Nanobody design against the cyanophage baseplate Pam3 plug gp18 domain-containing protein

Target, from Bacillales and possibly one domain of the full protein: MGRVIEIKKNMIPYRFEIVLCSELFSFLVDYNAVSDSFSVDLYKDQELIVSGEQLVYGSPLFADFSDTRLPSVDLIPCDEANNETVVTWSNLSESVFLFVVEKDGAL

Starting nanobody: QVQLVESGGGLVQAGGSLRLSCAASGFTVSSHLMAWYRQAPGKEREWVAAIFGPKDDTKYADSVKGRFTISRDNAKNTVYLQMNSLKPEDTAVYYCYVFPGSFYWGQGTQVTVSA

The site combines target loops (Val56 to Pro60, Glu80 to Thr85) with strands carrying Asp74, Ile76, Cys78, Phe99 and Val101. The nanobody meets it with all three CDRs and part of its framework. Numbering is sequential along each chain rather than by an antibody scheme. All structures and outcomes here are computed predictions, untested by experiment. Mutations are always in the binder, and each variant is made from and compared with the template, the best design so far.

Variant 1. F52W+K59G changes CDR2, where Phe52 rests against target Tyr57, Gly58 and Thr85, and Lys59 against target Val56. The pair is predicted to be very harmful. No reliable binding mode emerges, perhaps because the larger ring crowds the target loop or glycine loosens CDR2.

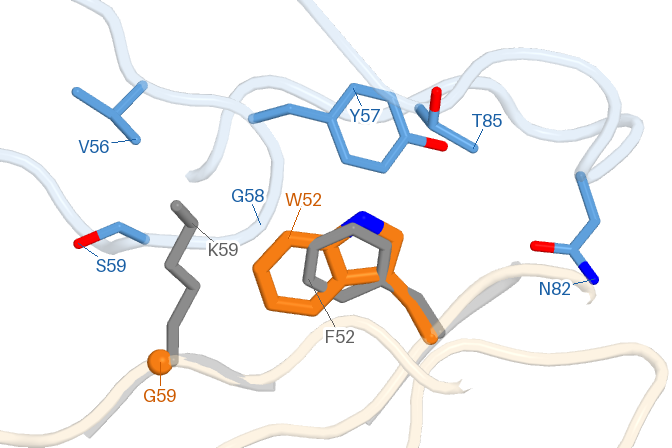
F52W+K59G beside target Val56 to Ser59 and Thr85, with old side chains gray, new ones orange and target residues blue. The close-ups each come from a single predicted structure, whose polar contacts are dashed; the text follows the consensus of the predictions, so the two can differ.

Variant 2. L33A+Y97N+F99W alters CDR1 Leu33, which contacts target Gly58, and CDR3 Tyr97 and Phe99, which between them cover target Ile76, Cys78 and Val101. The modelled interface deteriorates sharply, leaving the placement uncertain. Shrinking two side chains while enlarging a third probably spoils the fit to this nonpolar patch.

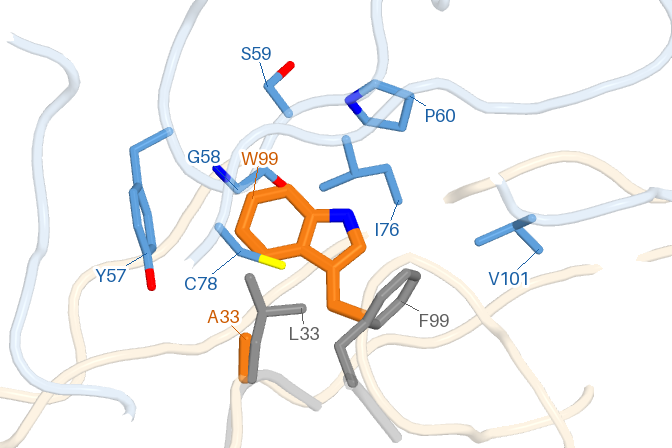
L33A and F99W, overlaid on the template's pose, near target Gly58, Ile76, Cys78 and Val101.

Variant 3. H32G+P100H+F103L replaces CDR1 His32, which grazes target Asn82, CDR3 Pro100, against target Glu80 and Phe99, and CDR3 Phe103, against target Met1. This is expected to be a much weaker binder. It has no dependable pose, possibly because gaining glycine and losing proline make both loops more flexible.

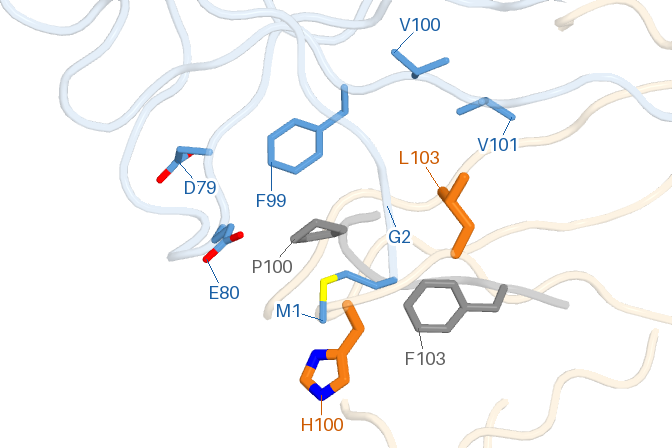
P100H and F103L, overlaid on the template's pose, near target Met1, Glu80 and Phe99.

Variant 4. S31G trims a CDR1 serine whose backbone hydrogen-bonds to target Asn82. The mutation is predicted to be harmless but no gain, so the template stays. Gly31 only brushes Asn82, while binder Glu44 gains a salt bridge to target Lys103. The serine side chain appears dispensable.

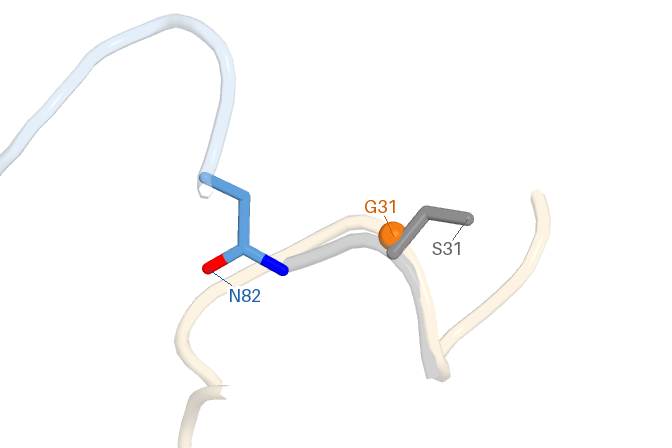
S31G next to target Asn82.

Variant 5. F52M+P54F+F103Y changes Phe52 on the target's Tyr57 loop, CDR2 Pro54 at the edge of target Thr85, and Phe103 beside target Met1. The modelled interface deteriorates severely, and the nanobody cannot be placed with confidence. Losing the flat ring at 52 or the proline's rigidity could be responsible, but no mutation is isolated.

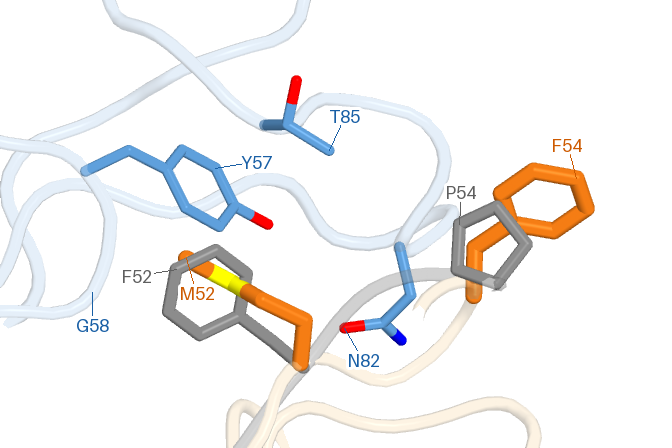
F52M and P54F near target Tyr57, Gly58, Asn82 and Thr85.

Variant 6. S31F puts an aromatic ring on the residue whose backbone bonds to target Asn82. It is expected to give a weaker binder. The nanobody adopts a different pose, with Phe31 against target Thr85. Since glycine is tolerated, the likely problem is too much bulk for the original arrangement.

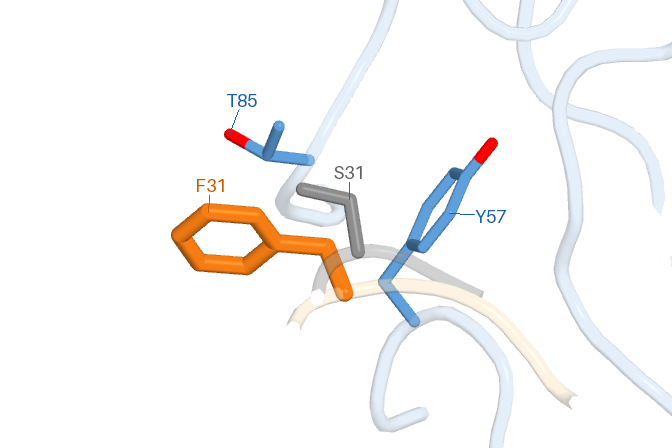
S31F near target Tyr57 and Thr85, with the old binder overlaid on the new pose.

Variant 7. D57L+F103W replaces CDR2 Asp57, in marginal contact with target Thr85, and enlarges Phe103 beside target Met1. The combination is predicted to be strongly harmful. No credible complex is found, so contacts cannot show whether the lost charge or the larger ring is at fault.

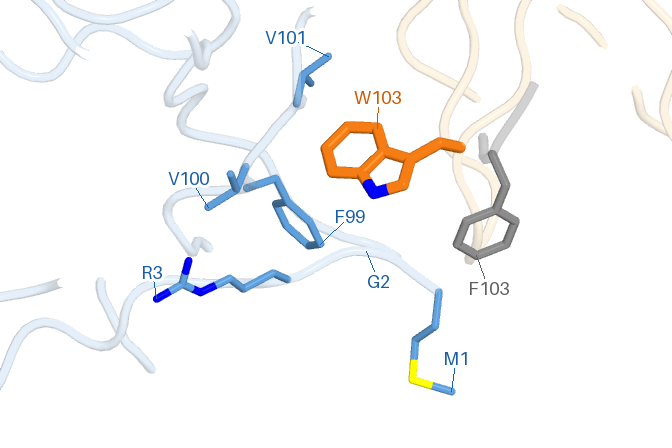
F103W, overlaid on the template's pose, near target Met1, Phe99 and Val101.

Variant 8. H32K swaps the histidine that grazes target Asn82 for lysine. The modelled interface improves, and this becomes the template. Lys32 touches Asn82 just as lightly, and binder Phe99 loses target Cys78, so the contacts do not explain the gain. A positive charge may suit this acidic target, although the lysine forms no salt bridge.

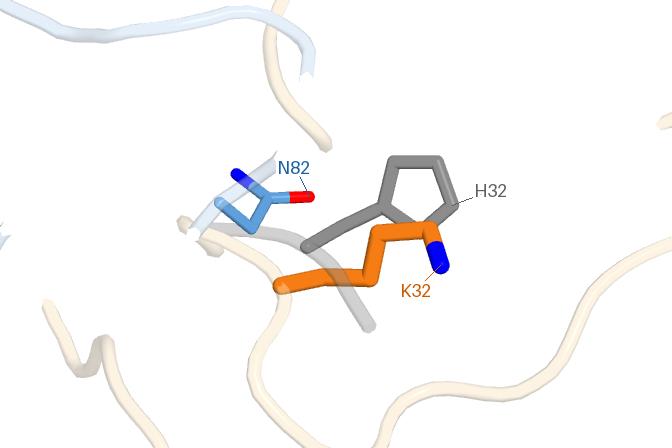
H32K next to target Asn82.

Variant 9. D57F places a ring where Asp57 skims target Thr85. The mutation is predicted to be harmful. Phe57 lies against Thr85 and binder Phe103 regains target Met1, so added contact is not enough. A small polar threonine may offer little reward for so large a hydrophobic group.

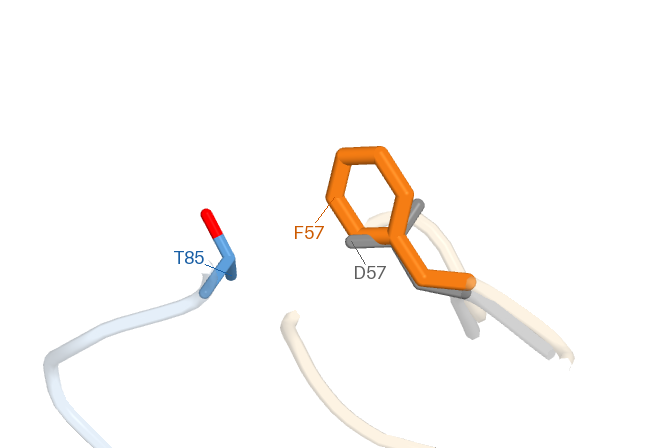
D57F next to target Thr85.

Variant 10. G53L+D57I changes two CDR2 residues that only just reach target Thr85. A far weaker binder is expected, and its position on the target is unresolved. Gly53 may permit a backbone shape that leucine cannot adopt, though the effects are not separated.

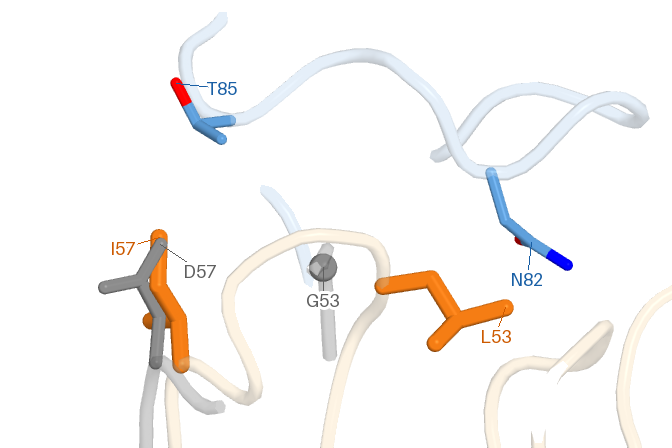
G53L+D57I near target Asn82 and Thr85.

Variant 11. P100Y replaces the CDR3 proline lying against target Glu80 and Phe99. The modelled interface is about as good as before, and the template is kept. Tyr100 finds no lasting partner. Binder Lys32, Lys59 and Phe99 gain contact with target Asn82, Val56 and Cys78, respectively, while binder Glu44 and Tyr97 lose their packing against target Ser72 and Val101. These shifts plausibly cancel.

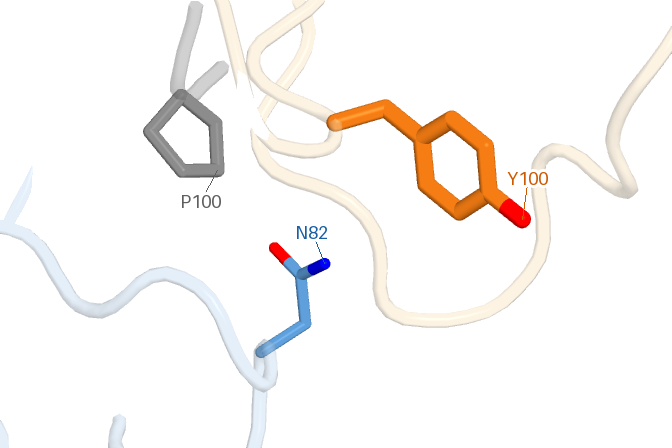
P100Y with target Asn82, the old binder overlaid on the new pose.

Variant 12. S31G+P54K+K55E changes Ser31, now only brushing target Asn82, and two CDR2 residues without stable target contacts. The set is predicted to be helpful, and all three carry forward. Gly31 still brushes Asn82, and neither Lys54 nor Glu55 engages the target. Binder Glu44 moves away from the like-charged target Asp104, but that also happens in variant 11 without benefit. An indirect effect on loop shape is possible.

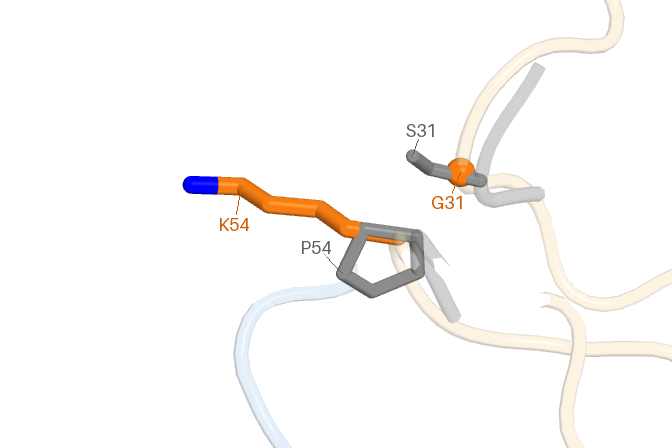
S31G and P54K, with no target residue near enough to draw.

Variant 13. L33Y+K59Q replaces Leu33, which sits against target Gly58 and Cys78, and Lys59, against target Val56. This is expected to be a stronger binder and becomes the template. Tyr33 hydrogen-bonds to the Gly58 backbone and covers Gly58, Ile76 and Cys78, while Gln59 meets target Ser59. Binder Phe99 shifts from target Ile76 and Val101 to target Cys78 and Phe99, and binder Asp57 settles against target Thr85. Tyrosine seems well suited, offering a ring to the nonpolar strand and a hydroxyl to the loop backbone, but the credit is shared at this point.

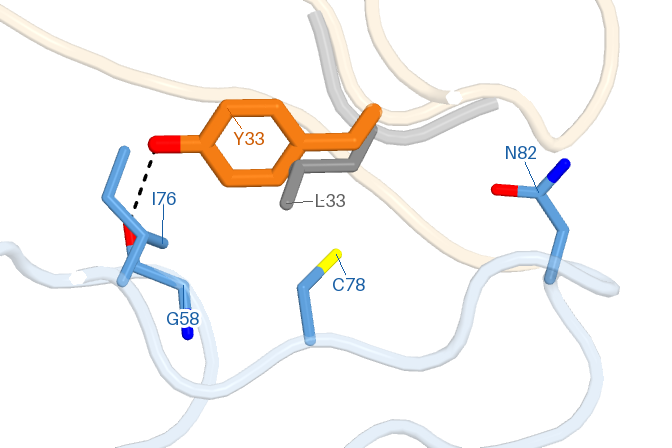
L33Y among target Gly58, Ile76, Cys78 and Asn82.

Variant 14. Y33L+D56S+D57I removes the tyrosine spanning target Gly58, Ile76 and Cys78, the non-contacting CDR2 Asp56, and Asp57, now hydrogen-bonded to target Thr85. The modelled interface deteriorates. Leu33 keeps Gly58 and Cys78 and adds a backbone bond to target Asn82, Ser56 stays clear, and Ile57 touches Thr85. Losing the side-chain hydrogen bonds at 33 and 57 is a plausible cause.

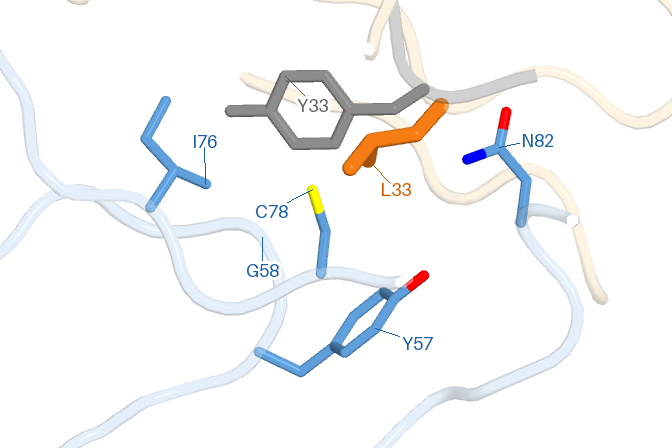
Y33L near target Gly58, Ile76, Cys78 and Asn82.

Variant 15. D57I+Q59K+P100L changes the binder residues that meet target Thr85, Ser59 and Glu80, respectively. Together they are predicted to be very harmful. No trustworthy pose remains, perhaps because CDR2 and CDR3 are disturbed at once.

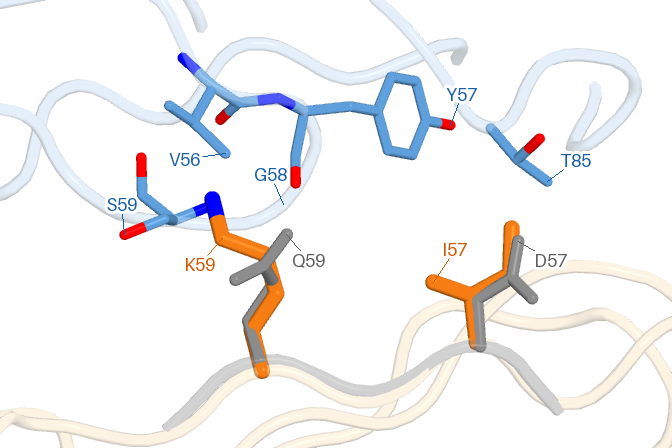
D57I and Q59K, overlaid on the template's pose, near target Val56 to Ser59 and Thr85.

Variant 16. Y33L alone removes the ring over target Ile76 and Cys78 and the hydroxyl bonded to target Gly58. The result is expected to be a weaker binder. Leu33 reaches only Gly58 and Cys78, binder Phe99 slides back to target Ile76 and Val101, and binder Asp57 loses its packing against target Thr85. This isolates the value of Tyr33, which seems both to bridge loop and strand and to position its neighbors.

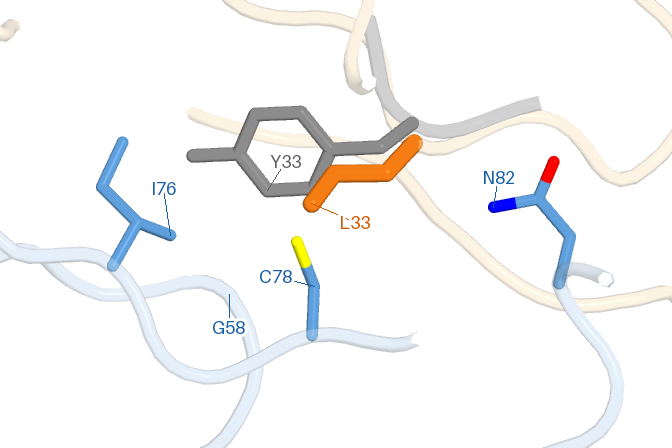
Y33L among target Gly58, Ile76, Cys78 and Asn82.

Variant 17. Q59K+P100L+S102R changes Gln59 beside target Ser59, Pro100 beside target Glu80, and CDR3 Ser102, which has no regular partner. The modelled interface deteriorates greatly. The pose changes, with Leu100 against target Asn82 and neither Lys59 nor Arg102 holding a contact. Variant 15 shares Q59K+P100L, making that pair suspect, although earlier templates carry Lys59 and position 100 tolerates tyrosine.

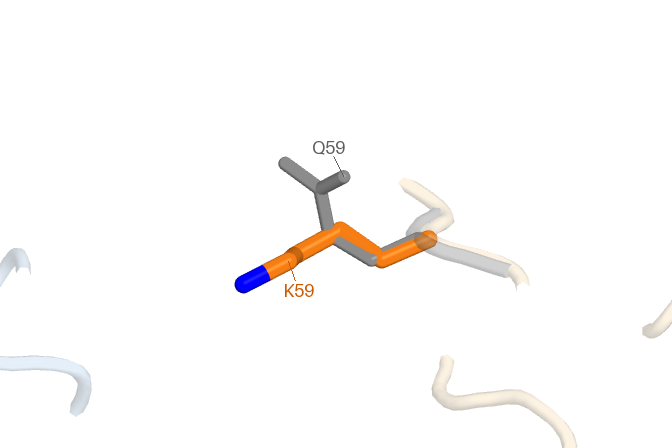
Q59K, with the old binder overlaid on the new pose and no target residue near enough to draw.

Variant 18. Y33L+D57I replaces the side chains that hydrogen-bond to target Gly58 and Thr85. The pair is predicted to be harmful. Leu33 contacts Gly58 and Cys78 and bonds through its backbone to target Asn82, while Ile57 touches Thr85 without a hydrogen bond. The outcome resembles Y33L alone, so the missing tyrosine may account for it.

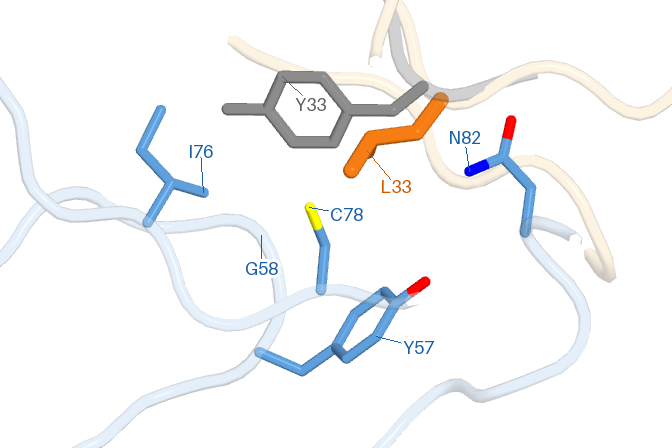
Y33L near target Tyr57, Gly58, Ile76, Cys78 and Asn82.

Variant 19. Y33L+D56S replaces the tyrosine bridging target Gly58 and Ile76, along with Asp56, which makes no consistent contact. A much weaker binder is expected. Ser56 stays off the target, and the contacts largely match those of Y33L alone, leaving the larger drop unexplained. Asp56 might support CDR2 indirectly, but variant 14 also lacks it and suffers less.

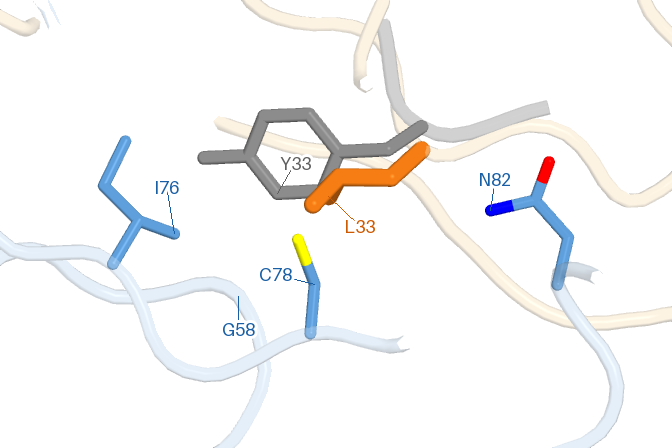
Y33L beside target Gly58, Ile76, Cys78 and Asn82.

The best design is variant 13, carrying S31G+H32K+L33Y+P54K+K55E+K59Q. Its modelled interface is confident and far better than that of the start.

Final sequence: QVQLVESGGGLVQAGGSLRLSCAASGFTVSGKYMAWYRQAPGKEREWVAAIFGKEDDTQYADSVKGRFTISRDNAKNTVYLQMNSLKPEDTAVYYCYVFPGSFYWGQGTQVTVSA

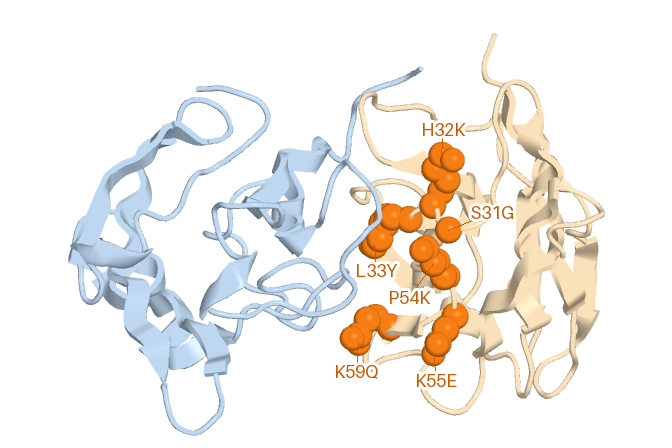
The final complex, with the target pale blue, the binder pale orange and side chains that differ from the start as orange spheres.

The predictions favor an aromatic core over the target's nonpolar strands. The clearest preference is for tyrosine over leucine at binder position 33, covering target Ile76 and Cys78 and bonding to the Gly58 backbone. Around it, binder Phe99 meets target Cys78 and Phe99, binder Tyr97 and Phe103 meet target Val101, and binder Phe52 meets target Tyr57 and Thr85. These four are changed only in combinations, all unfavorable, so keeping them is prudent rather than proven. The framework, never mutated, adds hydrogen bonds from Tyr37, Glu44 and Trp105 to target Asp74, Ser72 and Gly105, respectively. Binder Glu44 also forms a salt bridge with target Lys103, and binder Trp47 lies against target Pro60.

At the binder's rim, the predictions favor a small residue at 31, lysine over histidine at 32, and aspartate over phenylalanine at 57. Lys54, Glu55 and Gln59 are supported only as parts of combinations. The predictions argue against phenylalanine at 31 or 57, against giving up Tyr33, and against changing several contacting aromatic or loop-shaping residues at once.